Mutating a minibinder against a tetratricopeptide repeat protein

The target is a tetratricopeptide repeat protein from a Planctomycetota bacterium.

Target sequence: MPTIDEIQDLLRKEPGDVFLNYSLAMVQKKEGLDDEALASFDRCIELEPDYIAAWFHKGMFLAALGETEKAKAVLEAGIERARGCGDEHALGEMSEFLATLHA

Starting binder, 77 residues: QLSEEERRRRERRRRRRDLVLSFLEDYLEENPDDEGGRRMYREYMEEFPELSESDEEAIEKVMDKMETQALAYILSN

Modelled complex:
Amino acid sequence: MPTIDEIQDLLRKEPGDVFLNYSLAMVQKKEGLDDEALASFDRCIELEPDYIAAWFHKGMFLAALGETEKAKAVLEAGIERARGCGDEHALGEMSEFLATLHA
Amino acid sequence: QLSEEERRRRERRRRRRDLVLSFLEDYLEENPDDEGGRRMYREYMEEFPELSESDEEAIEKVMDKMETQALAYILSN
Repeated sequence: MPTIDEIQDLLRKEPGDVFLNYSLAMVQKKEGLDDEALASFDRCIELEPDYIAAWFHKGMFLAALGETEKAKAVLEAGIERARGCGDEHALGEMSEFLATLHA
Repeated sequence: QLSEEERRRRERRRRRRDLVLSFLEDYLEENPDDEGGRRMYREYMEEFPELSESDEEAIEKVMDKMETQALAYILSN
């Protein structure tokens, strides 16, 4: 499994690469580095606001951390981004997950 | 020069490909019977074209989406 150090080495060469920041966020999340993962998701959104996966996974992660109101807000914003760029699949996935948080 | 931007783009794509393959191959080594992972690996290997194809931007968007989904699958299981 690629390590955080390996991904960070790649990021030194391409610091504005959204996929590398997304990869970093996902590995940090899996390894329990909660604050770092959230920051890495935020960098994805900052670099590319229409990178829908970053909105979705940040929202799901916040929900898993018990930050339900923050999760709802992030998912709602991601849904608006997905609608704006015509990503019907991502819109559907986020809407379905958001519905589970309202229950 | 004209090809410098293309060289950086190819280098970036190659590094991303190597990273994604490292994720997929390590996952499948630990989960050899995972049909979702095997299908994703096969599709990624079959859908990774040479960057000389027409409509290059559309192809990159498809590849970016596949790569994002692959990491979500691997790192959520």

Every structure and effect described here comes from a computer prediction, not from a measurement.

1. Could mutating the binder's Arg15 to Asp and Arg16 to Ser give it a tighter predicted hold on the target? Result: no, a far looser one than that of the reference, the best design so far, which here is the starting binder. In the binder's first helix, Arg15 forms a salt bridge with the target's Glu14, while Arg16 forms one with Asp17 and rests against Phe19. The candidate cannot be placed reliably on the target. Removing two positive charges and adding a negative one beside an acidic loop is a likely cause, though the two mutations cannot be judged separately.

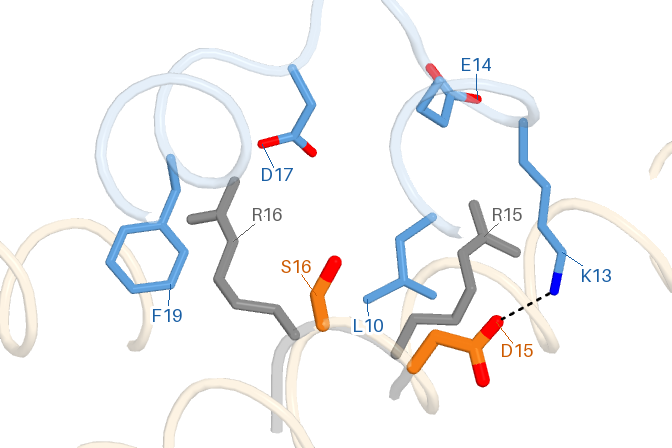
Arg15 to Asp and Arg16 to Ser near the target's Glu14, Asp17 and Phe19, with old side chains in gray, new ones in orange and target residues in blue. Here and below, any dashes link polar atoms that lie close in one sampled model; a bond that most other predictions lack is treated as absent in the text.

2. Should Glu67 to Ala be considered a gain-of-binding variant in the model? Result: no, predicted binding is neutral. Glu67, in the binder's third helix, lies against the target's Phe19, and alanine keeps that contact. The acidic group seems dispensable in this setting, but with nothing gained, the reference stays.

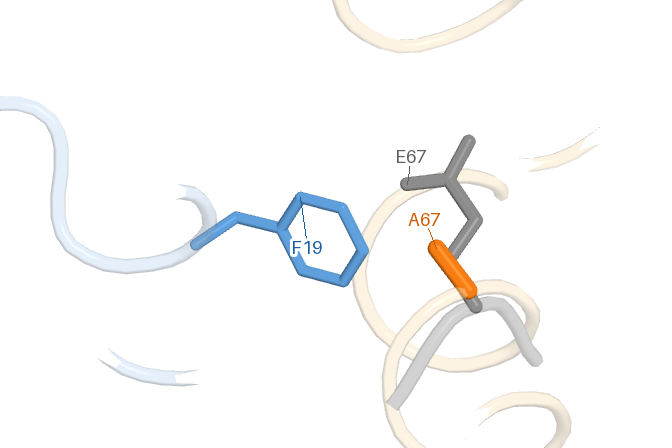
Glu67 to Ala beside the target's Phe19.

3. Is predicted binding enhanced by Ala72 to Gly? Result: no, it is essentially unaltered. This third-helix position only grazes the target's Tyr22, Met26 and His57, with either residue. The lost methyl group apparently contributes little, and the mutation is not kept.

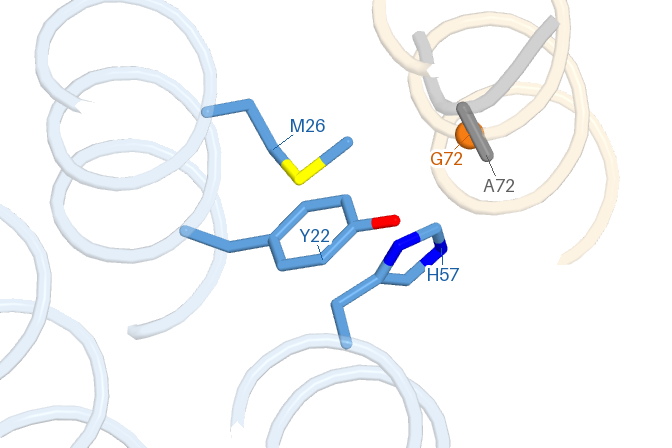
Ala72 to Gly with the target's Tyr22, Met26 and His57.

4. Could Leu19 to Ile with Ile74 to Lys tighten the modelled hold? Result: no, the hold is looser. Leu19, in the binder's first helix, sits against the target's Pro2 and Leu10, and Ile74, in the third, brushes the target's Met1. The prediction gives no dependable pose for the candidate. Isoleucine branches closer to the backbone than leucine and may fit less well, while lysine brings a charge near a nonpolar side chain. Either could be responsible.

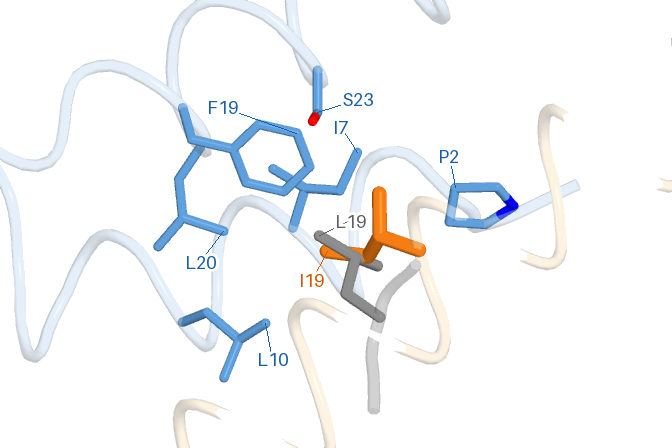
Leu19 to Ile among target residues including Pro2, Leu10 and Phe19.

5. Should Ser22 to Gly with Ala72 to Gly count as a predicted gain of binding? Result: no, binding is neutral. The binder's Ser22, in the first helix, leans on the target's Pro2, which glycine only just reaches. Position 72 remains at the fringe, and the binder's Leu75 picks up a backbone hydrogen bond to the target's Lys29. Neither small side chain looks essential, and the reference is unchanged.

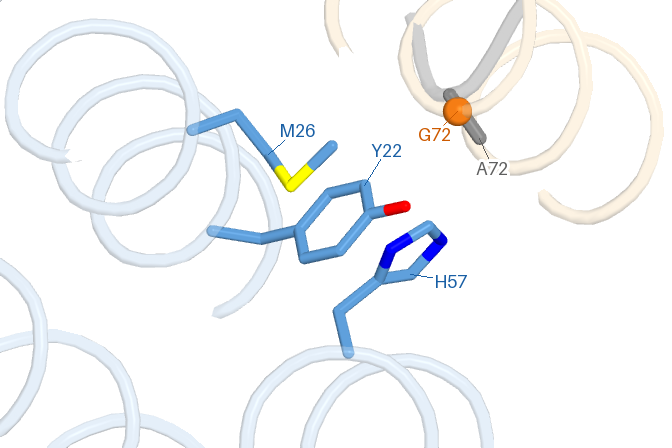
Ala72 to Gly, one of this candidate's two mutations, near the target's Tyr22, Met26 and His57.

6. Is computed binding enhanced by Asp33 to Gly? Result: no, it is diminished. Asp33 sits in a binder loop with no lasting contact to the target, yet the candidate's position on the target becomes uncertain. The contacts do not explain this, although a more flexible loop might hold the helices in place less well.

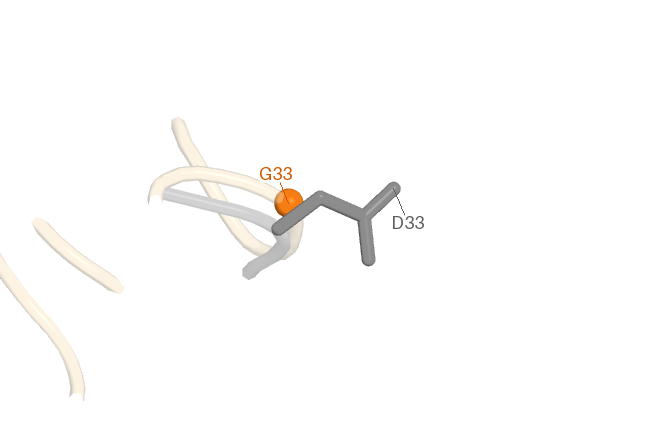
Asp33 to Gly, with no target residue near enough to be drawn.

7. Could Leu75 to Asp give the binder a tighter predicted hold? Result: no, a looser one. Near the end of the binder's third helix, Leu75 nestles against the target's Met1 and Met26. With aspartate, no trustworthy arrangement of the complex emerges. A short, charged side chain prefers water and is probably a poor partner for two methionines.

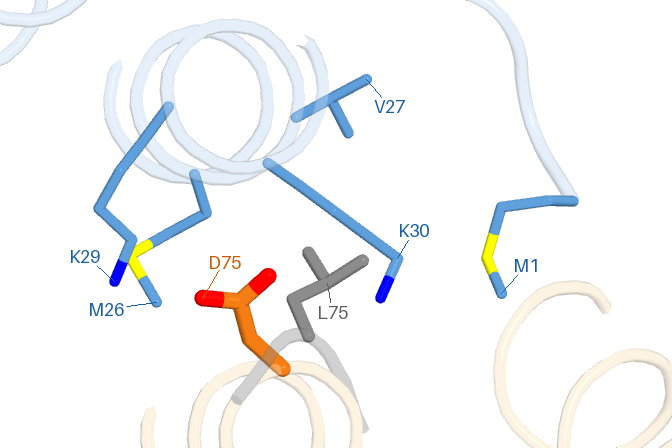
Leu75 to Asp, laid onto the reference pose, with the target's Met1, Met26, Lys29 and Lys30.

8. Should Arg15 to Trp with Leu19 to Ala be considered a gain-of-binding variant? Result: no, it is predicted to lose binding. Tryptophan cannot reproduce the salt bridge from the binder's Arg15 to the target's Glu14, and alanine offers much less surface than leucine to the target's Pro2 and Leu10. The model cannot place this candidate with confidence. Both candidates that replace Leu19 fare worse, which suggests that leucine suits the spot, but each carries a second mutation.

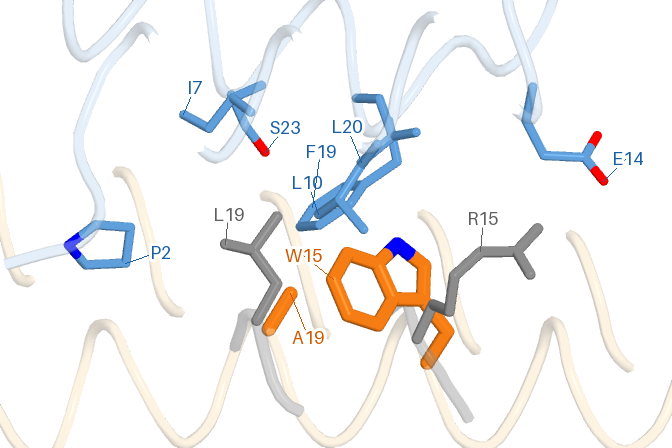
Arg15 to Trp and Leu19 to Ala, laid onto the reference pose, near the target's Pro2, Leu10 and Glu14.

9. Is modelled binding enhanced by Ser22 to Gly with Leu75 to Ala? Result: no, it is diminished. The mutations trim the binder side chains that meet the target's Pro2 and its two methionines, Met1 and Met26, and the pose is left in doubt. Since Gly22 is tolerated in candidate 5, suspicion falls on Ala75. Taken with the aspartate result, this suggests that position 75 needs nonpolar bulk, and that being uncharged is not enough.

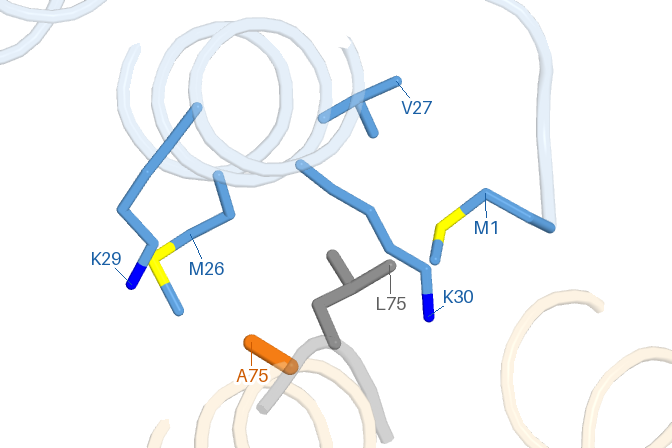
Leu75 to Ala near the target's Met1, Met26 and Val27.

10. Could Arg16 to Leu tighten the predicted hold? Result: no, the hold is far looser. The binder's Arg16 does two jobs, pairing its charged tip with the target's Asp17 and lying against the target's Phe19. Leucine could in principle meet the aromatic ring, but it cannot form the salt bridge, and no reliable pose is found. This single mutation shows how heavily the prediction depends on Arg16.

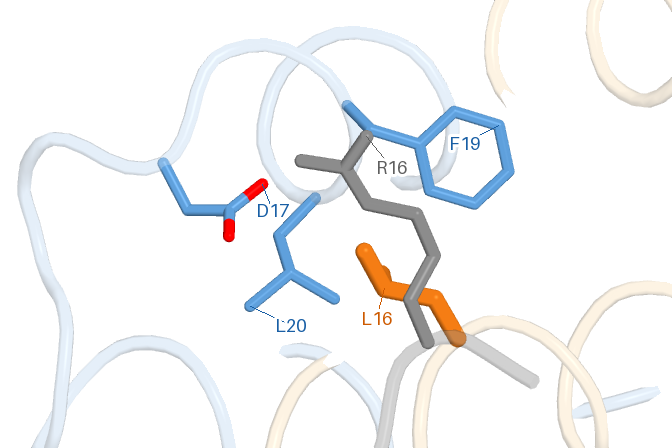
Arg16 to Leu with the target's Asp17, Phe19 and Leu20.

11. Should Asp26 to Ser be considered a gain-of-binding variant? Result: yes, it is predicted to gain binding. Asp26, in the binder's first helix, touches the target's Met1 and hydrogen bonds to its backbone. Serine does both as well, so the contacts alone do not account for the gain. A small neutral hydroxyl may be easier than a charged group to tuck against methionine. This candidate becomes the reference, carrying Ser26 forward.

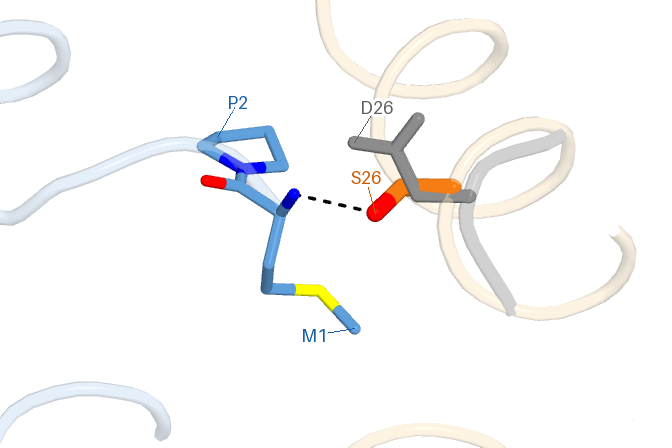
Asp26 to Ser beside the target's Met1 and Pro2.

12. Is predicted binding enhanced by Arg16 to Tyr? Result: no, it is greatly diminished. Tyrosine offers a ring that might stack with the target's Phe19 and a hydroxyl that might reach the target's Asp17, but the model finds no convincing placement. Like serine and leucine, it lacks arginine's positive charge, so the missing salt bridge is a plausible common cause.

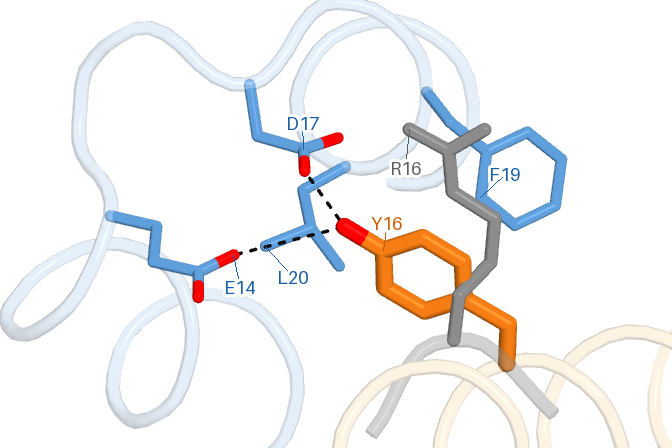
Arg16 to Tyr near the target's Glu14, Asp17 and Phe19.

13. Could Met63 to Tyr give the binder a tighter computed hold? Result: yes, a tighter one. Position 63 lies in the binder's third helix, and neither residue makes steady contact with the target. The contacts therefore offer no explanation, though tyrosine may help the binder's own packing. Tyr63 joins Ser26 in the new reference.

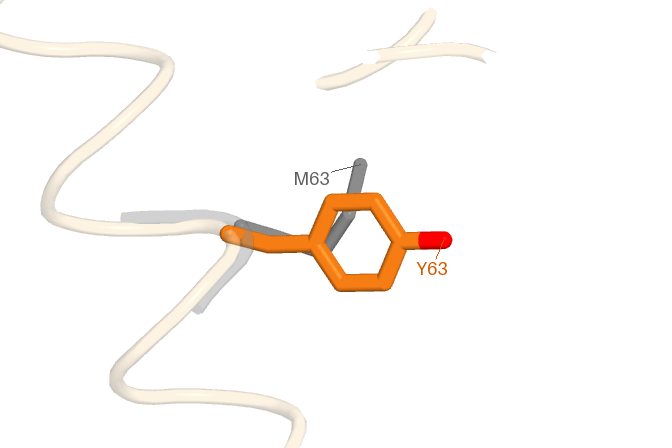
Met63 to Tyr, with no target residue within drawing range.

14. Should Glu67 to Ala with Leu71 to Val count as a gain-of-binding variant? Result: no, it is predicted to lose binding. Ala67 still meets the target's Phe19. The binder's Leu71, in the third helix, covers the target's Phe19, Tyr22 and Ser23, and valine keeps the first two while trading Ser23 for Met26. The binder's Phe23 gains contact with the target's Ser23, and its Thr68 with the target's Tyr51. These contacts do not explain the loss or show which mutation causes it, and neither is kept.

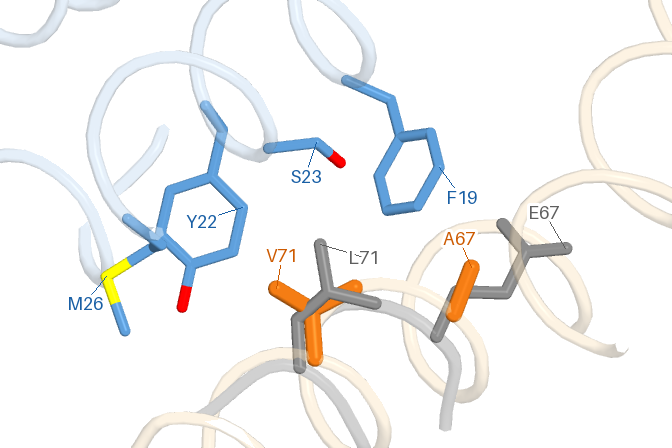
Glu67 to Ala and Leu71 to Val with the target's Phe19, Tyr22, Ser23 and Met26.

15. Is modelled binding enhanced by Leu71 to Val with Ala72 to Gly? Result: yes, it is enhanced. Here Val71 keeps the target's Phe19, Tyr22 and Ser23 and adds Met26, while Gly72 stays at the margin. The binder's Phe23 and Thr68 gain the same contacts as in candidate 14, and its Leu75 forms a backbone hydrogen bond to the target's Lys29. Two smaller side chains may let the third helix settle more snugly. Valine is not tested alone, and Gly72 is neutral in an earlier setting, so the credit belongs to the pair. Both enter the reference.

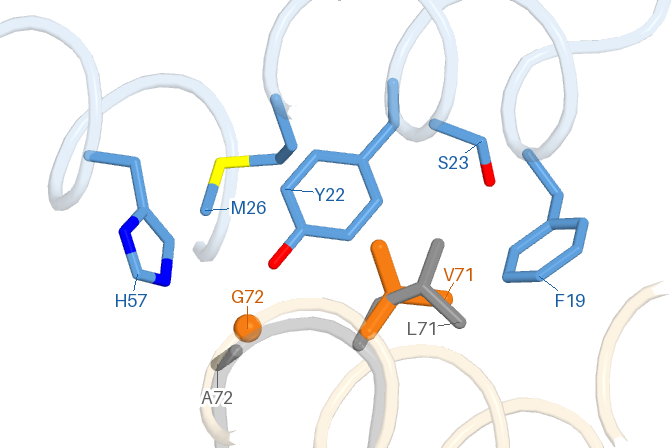
Leu71 to Val and Ala72 to Gly near the target's Phe19, Tyr22, Ser23, Met26 and His57.

16. Could Glu67 to Ala tighten the predicted hold of this reference? Result: no, it loosens it. Alanine again touches the target's Phe19, but the binder's Val71 loses the target's Ser23, while its Leu75 gains the target's Met1 and Lys30. The helix may be sitting a little differently. A mutation that is neutral in the starting binder is thus costly here, which hints that Ala67 also contributes to the loss in candidate 14. Glu67 stays.

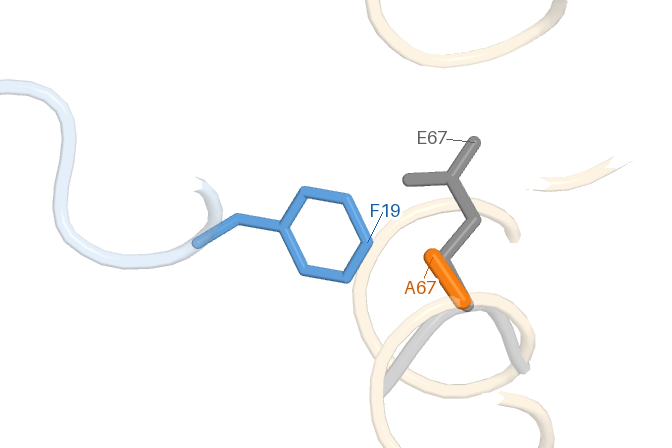
Glu67 to Ala next to the target's Phe19.

17. Should Arg16 to Tyr with Glu53 to Arg be considered a gain-of-binding variant? Result: no, the predicted loss is large. Tyr16 again removes the charge that pairs with the target's Asp17, and Glu53 lies in a binder loop with no persistent target contact. The complex cannot be modelled with confidence. Tyr16 alone causes a large loss in candidate 12, so it is probably the cause here, and the arginine added elsewhere does not make up for it.

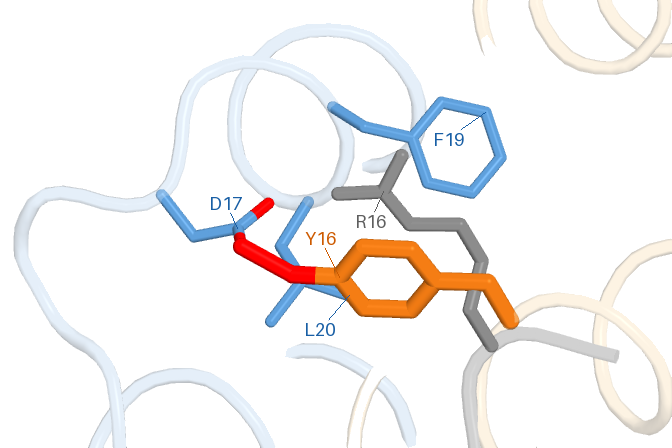
Arg16 to Tyr with the target's Asp17, Phe19 and Leu20.

The best design overall is candidate 15, which carries Asp26 to Ser, Met63 to Tyr, Leu71 to Val and Ala72 to Gly. Its interface is modelled with confidence, and its predicted binding is far better than that of the starting binder.

Final sequence: QLSEEERRRRERRRRRRDLVLSFLESYLEENPDDEGGRRMYREYMEEFPELSESDEEAIEKVYDKMETQAVGYILSN

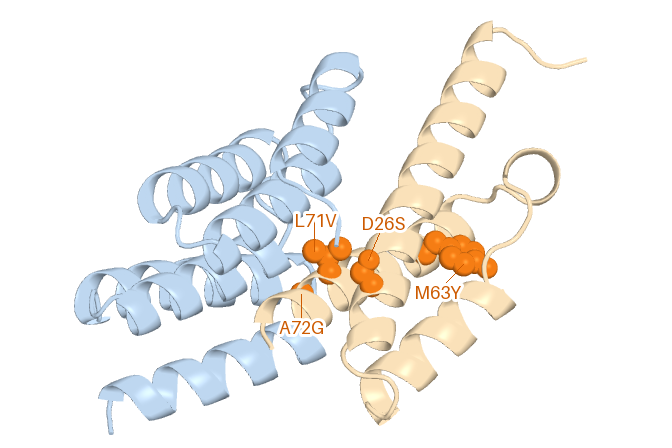
The final complex, with the target in pale blue, the binder in pale orange and the side chains that differ from the start as orange spheres.

Against this target, the predictions favor positive charge facing the acidic loop residues Glu14 and Asp17. The binder's Arg16 is the clearest requirement, since every candidate that replaces it fares far worse. Arg15 also appears worth keeping, although it is never mutated alone and lies near the like charge of the target's Lys13.

Beside these charges, the predictions favor nonpolar cover from two binder helices. In the first, Leu19 meets the target's Pro2 and Leu10, Val20 meets Phe19, and Phe23 meets Met1, Pro2, Ser23 and Val27. In the third, Thr68 hydrogen bonds to the target's Tyr22 and Tyr51, compact Val71, accompanied by Gly72, spans Phe19, Tyr22, Ser23 and Met26, and bulky Leu75 rests on Met26 and Val27. The binder's Val20, Phe23 and Thr68 are never mutated, so their roles are inferred from contacts alone. At binder position 26, a small neutral hydrogen-bonding side chain is preferred to aspartate against the target's Met1.

The predictions argue against removing the charge at binder position 16, shrinking Leu75 or making it acidic, and trimming Glu67 once Val71 is present. Binder residues away from the interface also deserve attention: Tyr63 improves predicted binding and glycine in place of Asp33 weakens it, though neither position shows a steady contact with the target.